At the very end of the target's chain sat a phenylalanine, an aromatic ring on a loop at the edge of the binding site. The target was a DUF234 domain-containing protein from Euryarchaeota, possibly just one domain of it, and its partner was a 65-residue minibinder. Every structure and outcome I describe was computed, and none was measured.

Here is the target: MGRWWHKGEEIDIVALNKETREIAIFECKWSRVDEKRAERILDSLKNKAPLLKWYNGKRKEYYGVVGKTIEGKENLREKGYLVFDLKDLESVSF

And here is the starting binder: QRSRRLRAYEIALRVAVKLAGSSGPTLRARVRADDDDDGRRVTITVTVTTPDGRRWTVIVTFDED

In silico complex, binder last:
Amino acid sequence: MGRWWHKGEEIDIVALNKETREIAIFECKWSRVDEKRAERILDSLKNKAPLLKWYNGKRKEYYGVVGKTIEGKENLREKGYLVFDLKDLESVSF
Amino acid sequence: QRSRRLRAYEIALRVAVKLAGSSGPTLRARVRADDDDDGRRVTITVTVTTPDGRRWTVIVTFDED
Repeated sequence: MGRWWHKGEEIDIVALNKETREIAIFECKWSRVDEKRAERILDSLKNKAPLLKWYNGKRKEYYGVVGKTIEGKENLREKGYLVFDLKDLESVSF
Repeated sequence: QRSRRLRAYEIALRVAVKLAGSSGPTLRARVRADDDDDGRRVTITVTVTTPDGRRWTVIVTFDED
């Protein structure tokens, strides 16, 4: 499973859990992303999701944004979106 | 830090851990990097397995140039 190109569409990040049939689709923006721009990105991802041929119709889908700084994260998360900025990602310990 | 590959590795790994809902030194990760086409498009694949068996595979694709 490599590239997720389809008809000029491009998805930066695809995350899969094969055991649970969950898929999460993210766009990555290495910049500040305000809430309005994040919502436009998330809407675009919803339109691209059917192009990913992996258990279509039998999977749970999530949509997300990865960015340097994301504003409005609380509201976005309440709507069911996945939003991770650098602060969120830096909290991960190894 | 100058490599887009390194940033992609870090993003893929950290996203996988966030999705798995677990963190710490007991995580197991497997990493693969593939160069497709003319070497412009790179794919980083990270699979994280938690001690309790949750497994997420995160695939990050980017232009190296």

The binder's first helix lay across a hydrophobic patch made of target Phe26, Trp30, Phe84, Leu89, Val92 and that terminal Phe94. Its third strand paired, backbone to backbone, with target Asp12, Val14 and Leu16. Each design made a few swaps in the best binder so far, which I'll call the incumbent.

The first design combined Ile11Met, Val17Glu and Val60Ile. On the helix, binder Ile11 had rested on target Trp30, and Val17 on target Val92; on the strand, Val60 had met target Ile13. The result was expected to be a far weaker binder, and the start remained the incumbent. Met11 shifted to target Val66, Ile60 kept its partner, and Glu17 found none. Binder Leu13 and Arg14 also let go of target Phe94, so a charge beside the hydrophobic tail may have unsettled that whole corner.

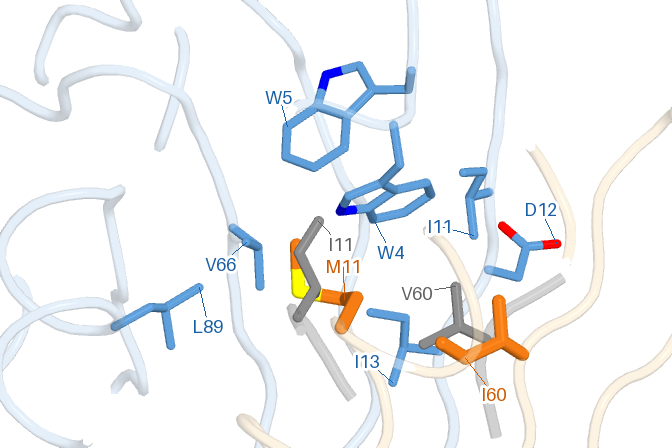
Ile11Met and Val60Ile near target Ile13 and Val66, with old side chains gray, new ones orange and target residues blue. Here and below, any dashes link polar atoms that lie close in one sampled model; some don't hold up in repeat predictions, and the text doesn't count them.

Next came Val15Ile, Arg55Glu and Asp65Asn. Val15 had sat against target Phe26 and Phe84, Arg55 had formed a salt bridge with target Glu19, and Asp65 had no lasting partner. These swaps were expected to help, and all were carried forward. Ile15 now touched target Ile13 and Phe26, though binder Leu19 lost the latter. Glu55 and Asn65 only grazed the target. Perhaps the larger isoleucine filled the patch better, but its share could not be separated.

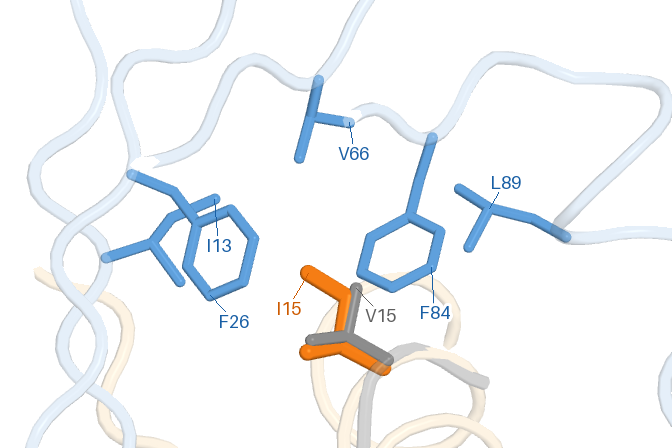
Val15Ile among target Ile13, Phe26 and Phe84.

On that background came Lys18Ile, Pro25Ala and Leu27Ile. Lys18, on the helix, had lain against target Phe84, Asp88 and Val92, hydrogen bonding to target Ser91 and the Asp88 backbone. The other two had made no regular contact. This design was expected to be a stronger binder and became the incumbent. Ile18 gave up the hydrogen bonds but kept target Phe84 and Val92, while binder Val17 gained target Phe94. A wholly nonpolar side chain plausibly suited those neighbors better.

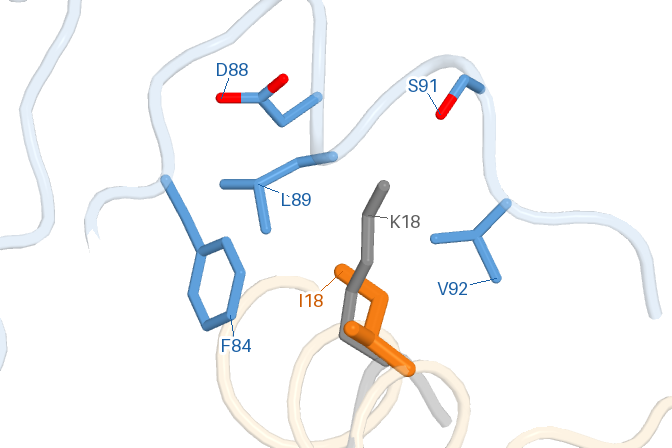
Lys18Ile beside target Phe84, Asp88, Ser91 and Val92.

Now consider Arg14Phe with Trp56Thr. Arg14 had stretched over target Leu89, Val92 and Phe94, hydrogen bonding to the Leu89 backbone. Trp56, on the third strand, had covered target Ala15, Leu16, Asn17 and Glu22. The pair was expected to hurt badly and was dropped. The binder could no longer be placed reliably, so I can only infer a cause: phenylalanine could not supply arginine's hydrogen bond, and threonine offered much less surface than tryptophan.

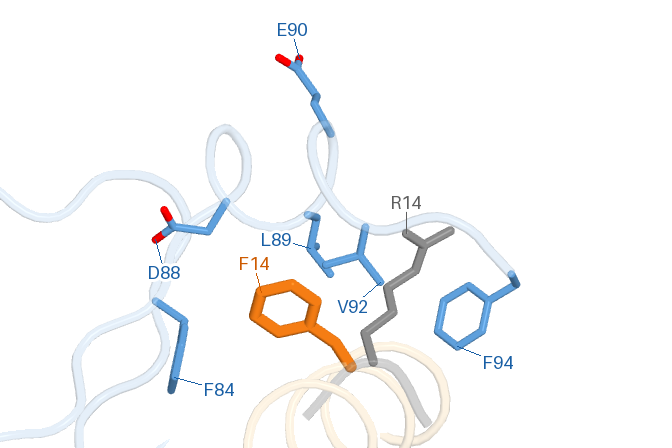
Arg14Phe with target Leu89, Val92 and Phe94.

Another design paired Gly24Trp with Arg41Tyr. Gly24, in a loop, had brushed target Phe94, and Arg41, on the second strand, had made a salt bridge with target Glu10. Predicted binding was about the same, so the incumbent stayed. Trp24 found no stable partner, Tyr41 just reached target Lys7, and binder Val17 lost target Phe94. Apparently that salt bridge was worth little, as is common for charges exposed to water.

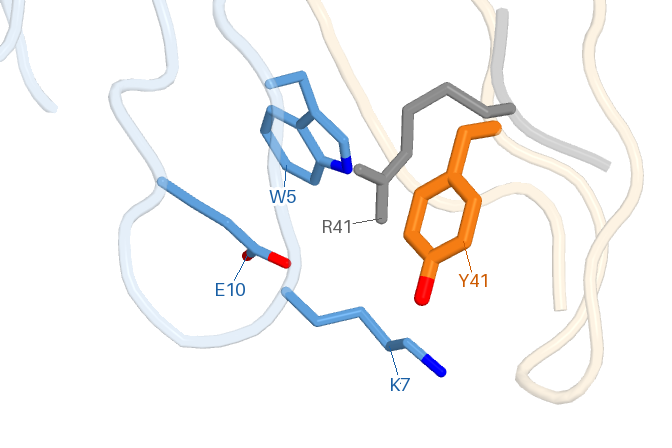
Arg41Tyr near target Trp5, Lys7 and Glu10.

Then came Arg7Lys, Thr61Ile and Phe62Ala. Arg7, on the helix, had leaned on target Trp30. Thr61 had touched target Trp5 and paired with the backbone of target Asp12, while Phe62 had no steady partner there. A much weaker binder was expected, and nothing was kept. Lys7 lost the tryptophan, Ile61 preserved both contacts, and Ala62 made none. Arginine's flat guanidinium may have suited the ring better, or removing Phe62 may have loosened the binder's own core.

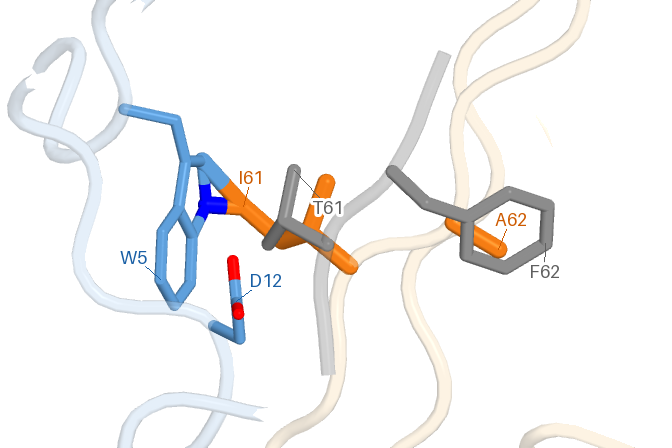
Thr61Ile and Phe62Ala with target Trp5 and Asp12.

What about Leu13Phe, Thr45Ala and Phe62Tyr? Leu13, on the helix, had touched target Phe94, and neither strand residue had held the target. Together they were expected to hurt, and the incumbent stood. Ala45 and Tyr62 stayed unengaged. Phe13 still met target Phe94, but binder Arg14 and Val17 no longer did, suggesting that the bigger ring had crowded its neighbors away.

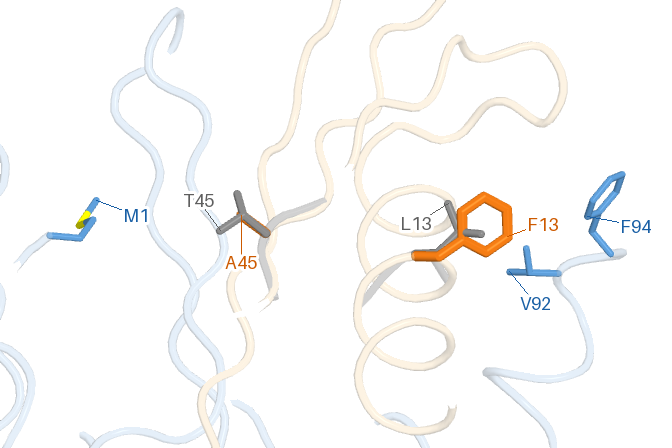
Leu13Phe and Thr45Ala with target Val92 and Phe94.

Leu13Asn, Arg14Glu and Val17Leu all fell on the helix. The old residues had shared target Phe94, with Arg14 and Val17 also on target Val92, and Arg14 bonded to target Leu89. This design was expected to be a far weaker binder and was set aside. None of the new residues held Phe94. Glu14 still lay on target Leu89 and Val92, but its carboxylate could not donate the hydrogen bond. The polar replacements probably left the tail poorly covered.

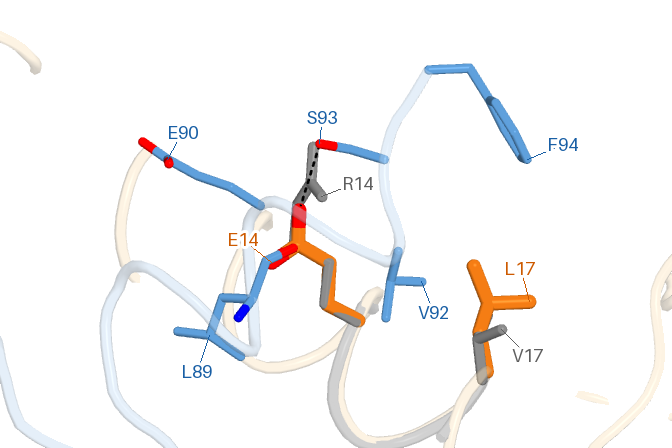
Arg14Glu and Val17Leu beside target Leu89, Val92 and Phe94.

The next design carried Ile15Leu, Val17Leu and Val60Met. Ile15 had touched target Ile13 and Phe26, Val17 target Val92 and Phe94, and Val60 target Ile13. The swaps were expected to make little difference and were not adopted. All those contacts survived; Leu15 added target Phe84, Met60 added target Cys28, and binder Arg14 gained a bond to the target's Val92 backbone. These positions seemed to tolerate other nonpolar shapes, without profiting from the extra contacts.

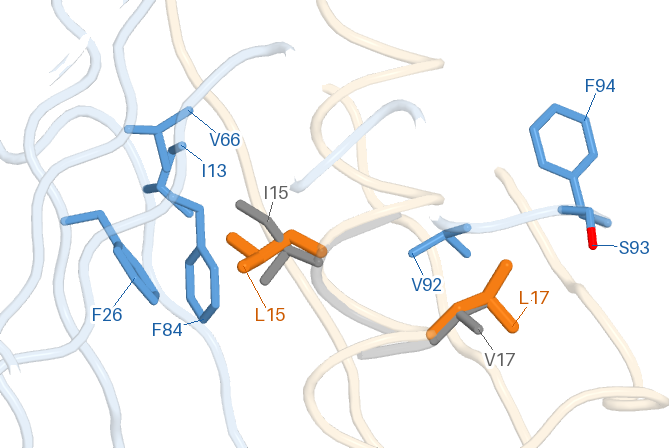
Ile15Leu and Val17Leu among target Phe26, Phe84, Val92 and Phe94.

Arg7Asn, Arg14Ile and Ser23Tyr followed. Arg7 had lain on target Trp30, Arg14 on target Leu89, Val92 and Phe94, and the loop residue Ser23 had skimmed target Ser93 and Phe94. The combination was expected to hurt severely, leaving the incumbent in place. No trustworthy arrangement of the complex emerged. Losing both long arginines was a plausible cause, since earlier designs lacking either had also fared badly.

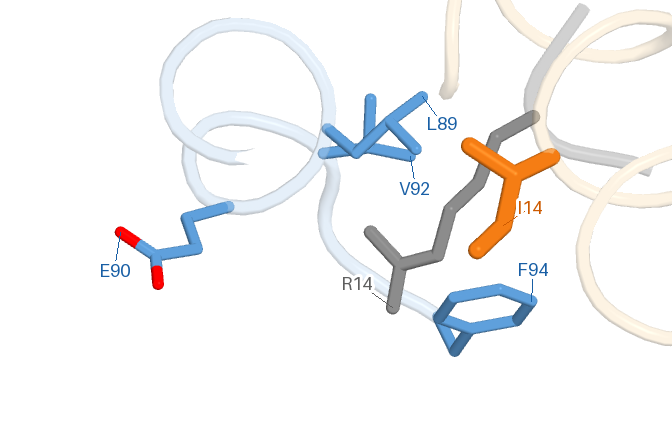
Arg14Ile with target Leu89, Val92 and Phe94.

Over on the third strand came Val60Ala and Asp63Tyr. Val60 had rested against target Ile13, and Asp63 had sat near target Glu10, another negative charge. A stronger binder was expected, and this became the incumbent. Ala60 made only glancing contact, while Tyr63 settled on target Trp5. Binder Phe62 now reached target Ile11, and binder Arg4 bonded to the backbone of target Gly8. Trading repulsion for aromatic packing may have helped, as may a smaller residue letting the strand sit closer.

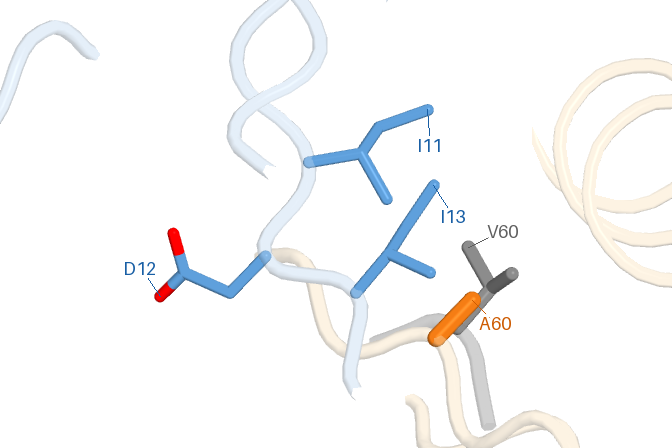
Val60Ala opposite target Ile11, Asp12 and Ile13.

Take Asp38Asn and Ile59Pro next. Asp38, in a loop, had lightly touched target Arg3, and Ile59 had shared a backbone hydrogen bond with target Val14. This was expected to be a much weaker binder, and it was discarded. The complex was too uncertain to read contacts from. Proline has no backbone amide hydrogen and fits strands poorly, so it probably disrupted the pairing.

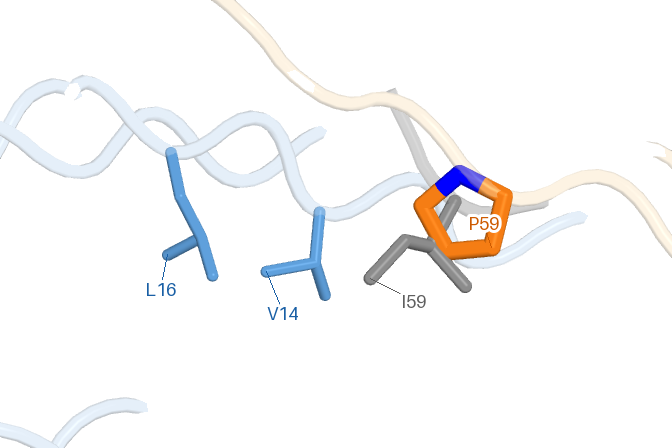
Ile59Pro with target Val14 and Leu16.

A further design brought Ser23Tyr, Thr57Phe and Phe62Met. Ser23 had grazed the target's tail, Thr57 had paired with the backbone of target Leu16, and Phe62 had met target Ile11. These were expected to hurt greatly, and none was retained. Phe57 and Met62 kept their contacts, but Tyr23 had none, binder Arg4 lost target Gly8, and binder Trp56 lost target Glu22. Such modest changes did not really explain so large a drop.

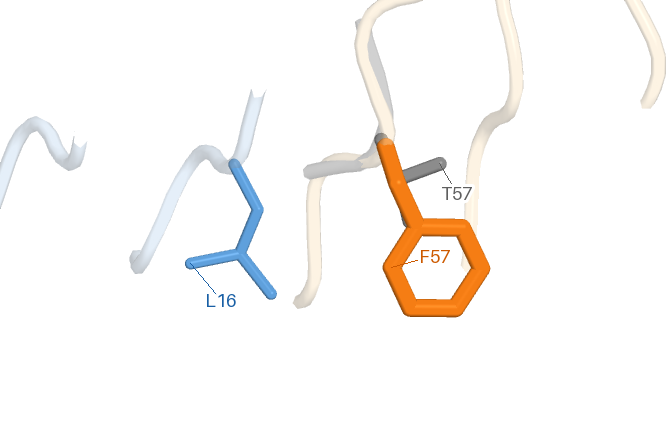
Thr57Phe beside target Leu16.

Then there were Leu6Arg, Asp38Gly and Glu55Arg. Leu6, on the helix, had not engaged the target, Asp38 had brushed target Arg3, and Glu55 had lain close to the like-charged target Glu19. Binding was expected to be essentially unchanged, and the incumbent held. Arg6 and Gly38 gained nothing. Arg55 made a backbone hydrogen bond to target Asn17 without recovering its original salt bridge, so charge at this position seemed to matter little.

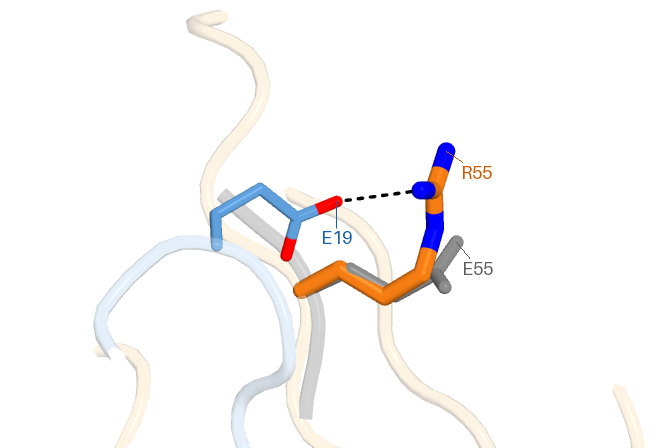
Glu55Arg near target Glu19.

Ala8Tyr, Ile11Tyr and Phe62Ile came together. On the helix, Ala8 had just reached target Ile11, and the binder's own Ile11 had rested on target Trp30. Phe62 had also touched target Ile11. The design was expected to bind about equally well and was not kept. Tyr8 met target Cys28, and Tyr11 spread over target Ile13, Cys28, Trp30, Val66 and Leu89. However, Ile62 lost contact, and binder Arg4 lost its bond to target Gly8. Gains and losses may have cancelled.

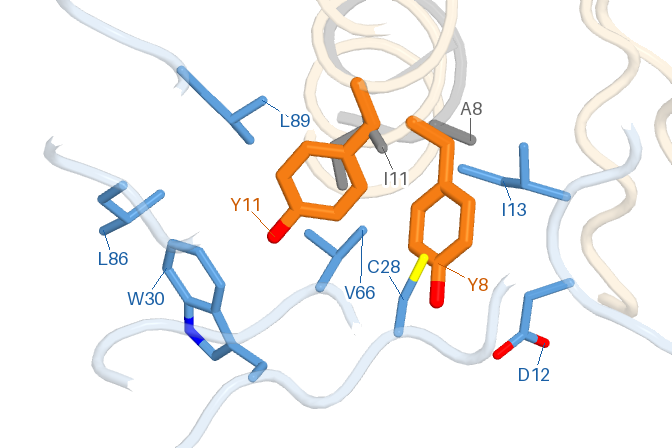
Ile11Tyr and Ala8Tyr among target Ile13, Cys28, Trp30, Val66 and Leu89.

Now Ile15Glu and Ala60Met. Ile15 had nestled against target Ile13 and Phe26, and Ala60 had skimmed the target strand from Ile11 to Ile13. The pair was expected to give a far weaker binder and was rejected. No dependable bound structure was found. Methionine had been tolerated at position 60 earlier, so my suspicion fell on glutamate, whose charge would be costly to bury among nonpolar residues.

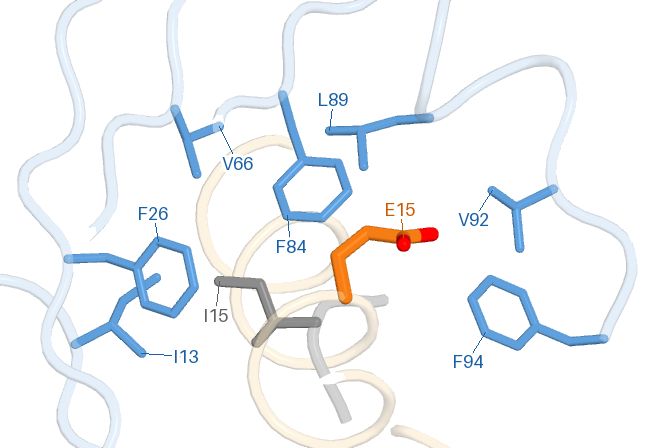
Ile15Glu with target Ile13, Phe26, Val66 and Phe84.

The best design overall therefore carried Val15Ile, Lys18Ile, Pro25Ala, Leu27Ile, Arg55Glu, Val60Ala, Asp63Tyr and Asp65Asn. It was expected to be a far stronger binder than the start, and its interface was predicted with confidence.

Here is its sequence: QRSRRLRAYEIALRIAVILAGSSGATIRARVRADDDDDGRRVTITVTVTTPDGREWTVIATFYEN

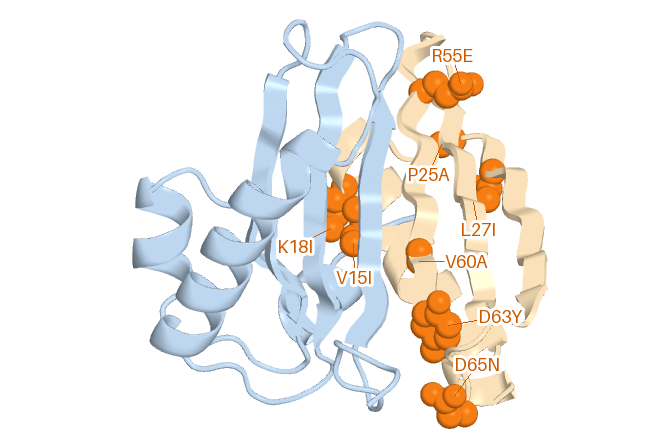
The whole final complex, target pale blue and binder pale orange, with side chains that differ from the start as orange spheres.

So what did this target want? The predictions favored a helix with aliphatic residues at binder positions 13, 15, 17 and 18, covering target Ile13, Phe26, Phe84, Val92 and Phe94. They favored arginine at 14, lying along the tail and bonding to the backbone of target Leu89, and arginine at 7 with isoleucine or tyrosine at 11 against target Trp30. Beside the helix, they favored an unbroken strand pairing through binder positions 57, 59 and 61, with tryptophan at 56 and, as a pair, alanine at 60 and tyrosine at 63.

Because swaps always came in groups, these assignments remained inferences. On that footing, the predictions argued against acidic residues facing the hydrophobic patch, proline in the pairing strand, and replacing binder Arg7 or Arg14. They gave little reward for peripheral salt bridges, or for extra contacts alone.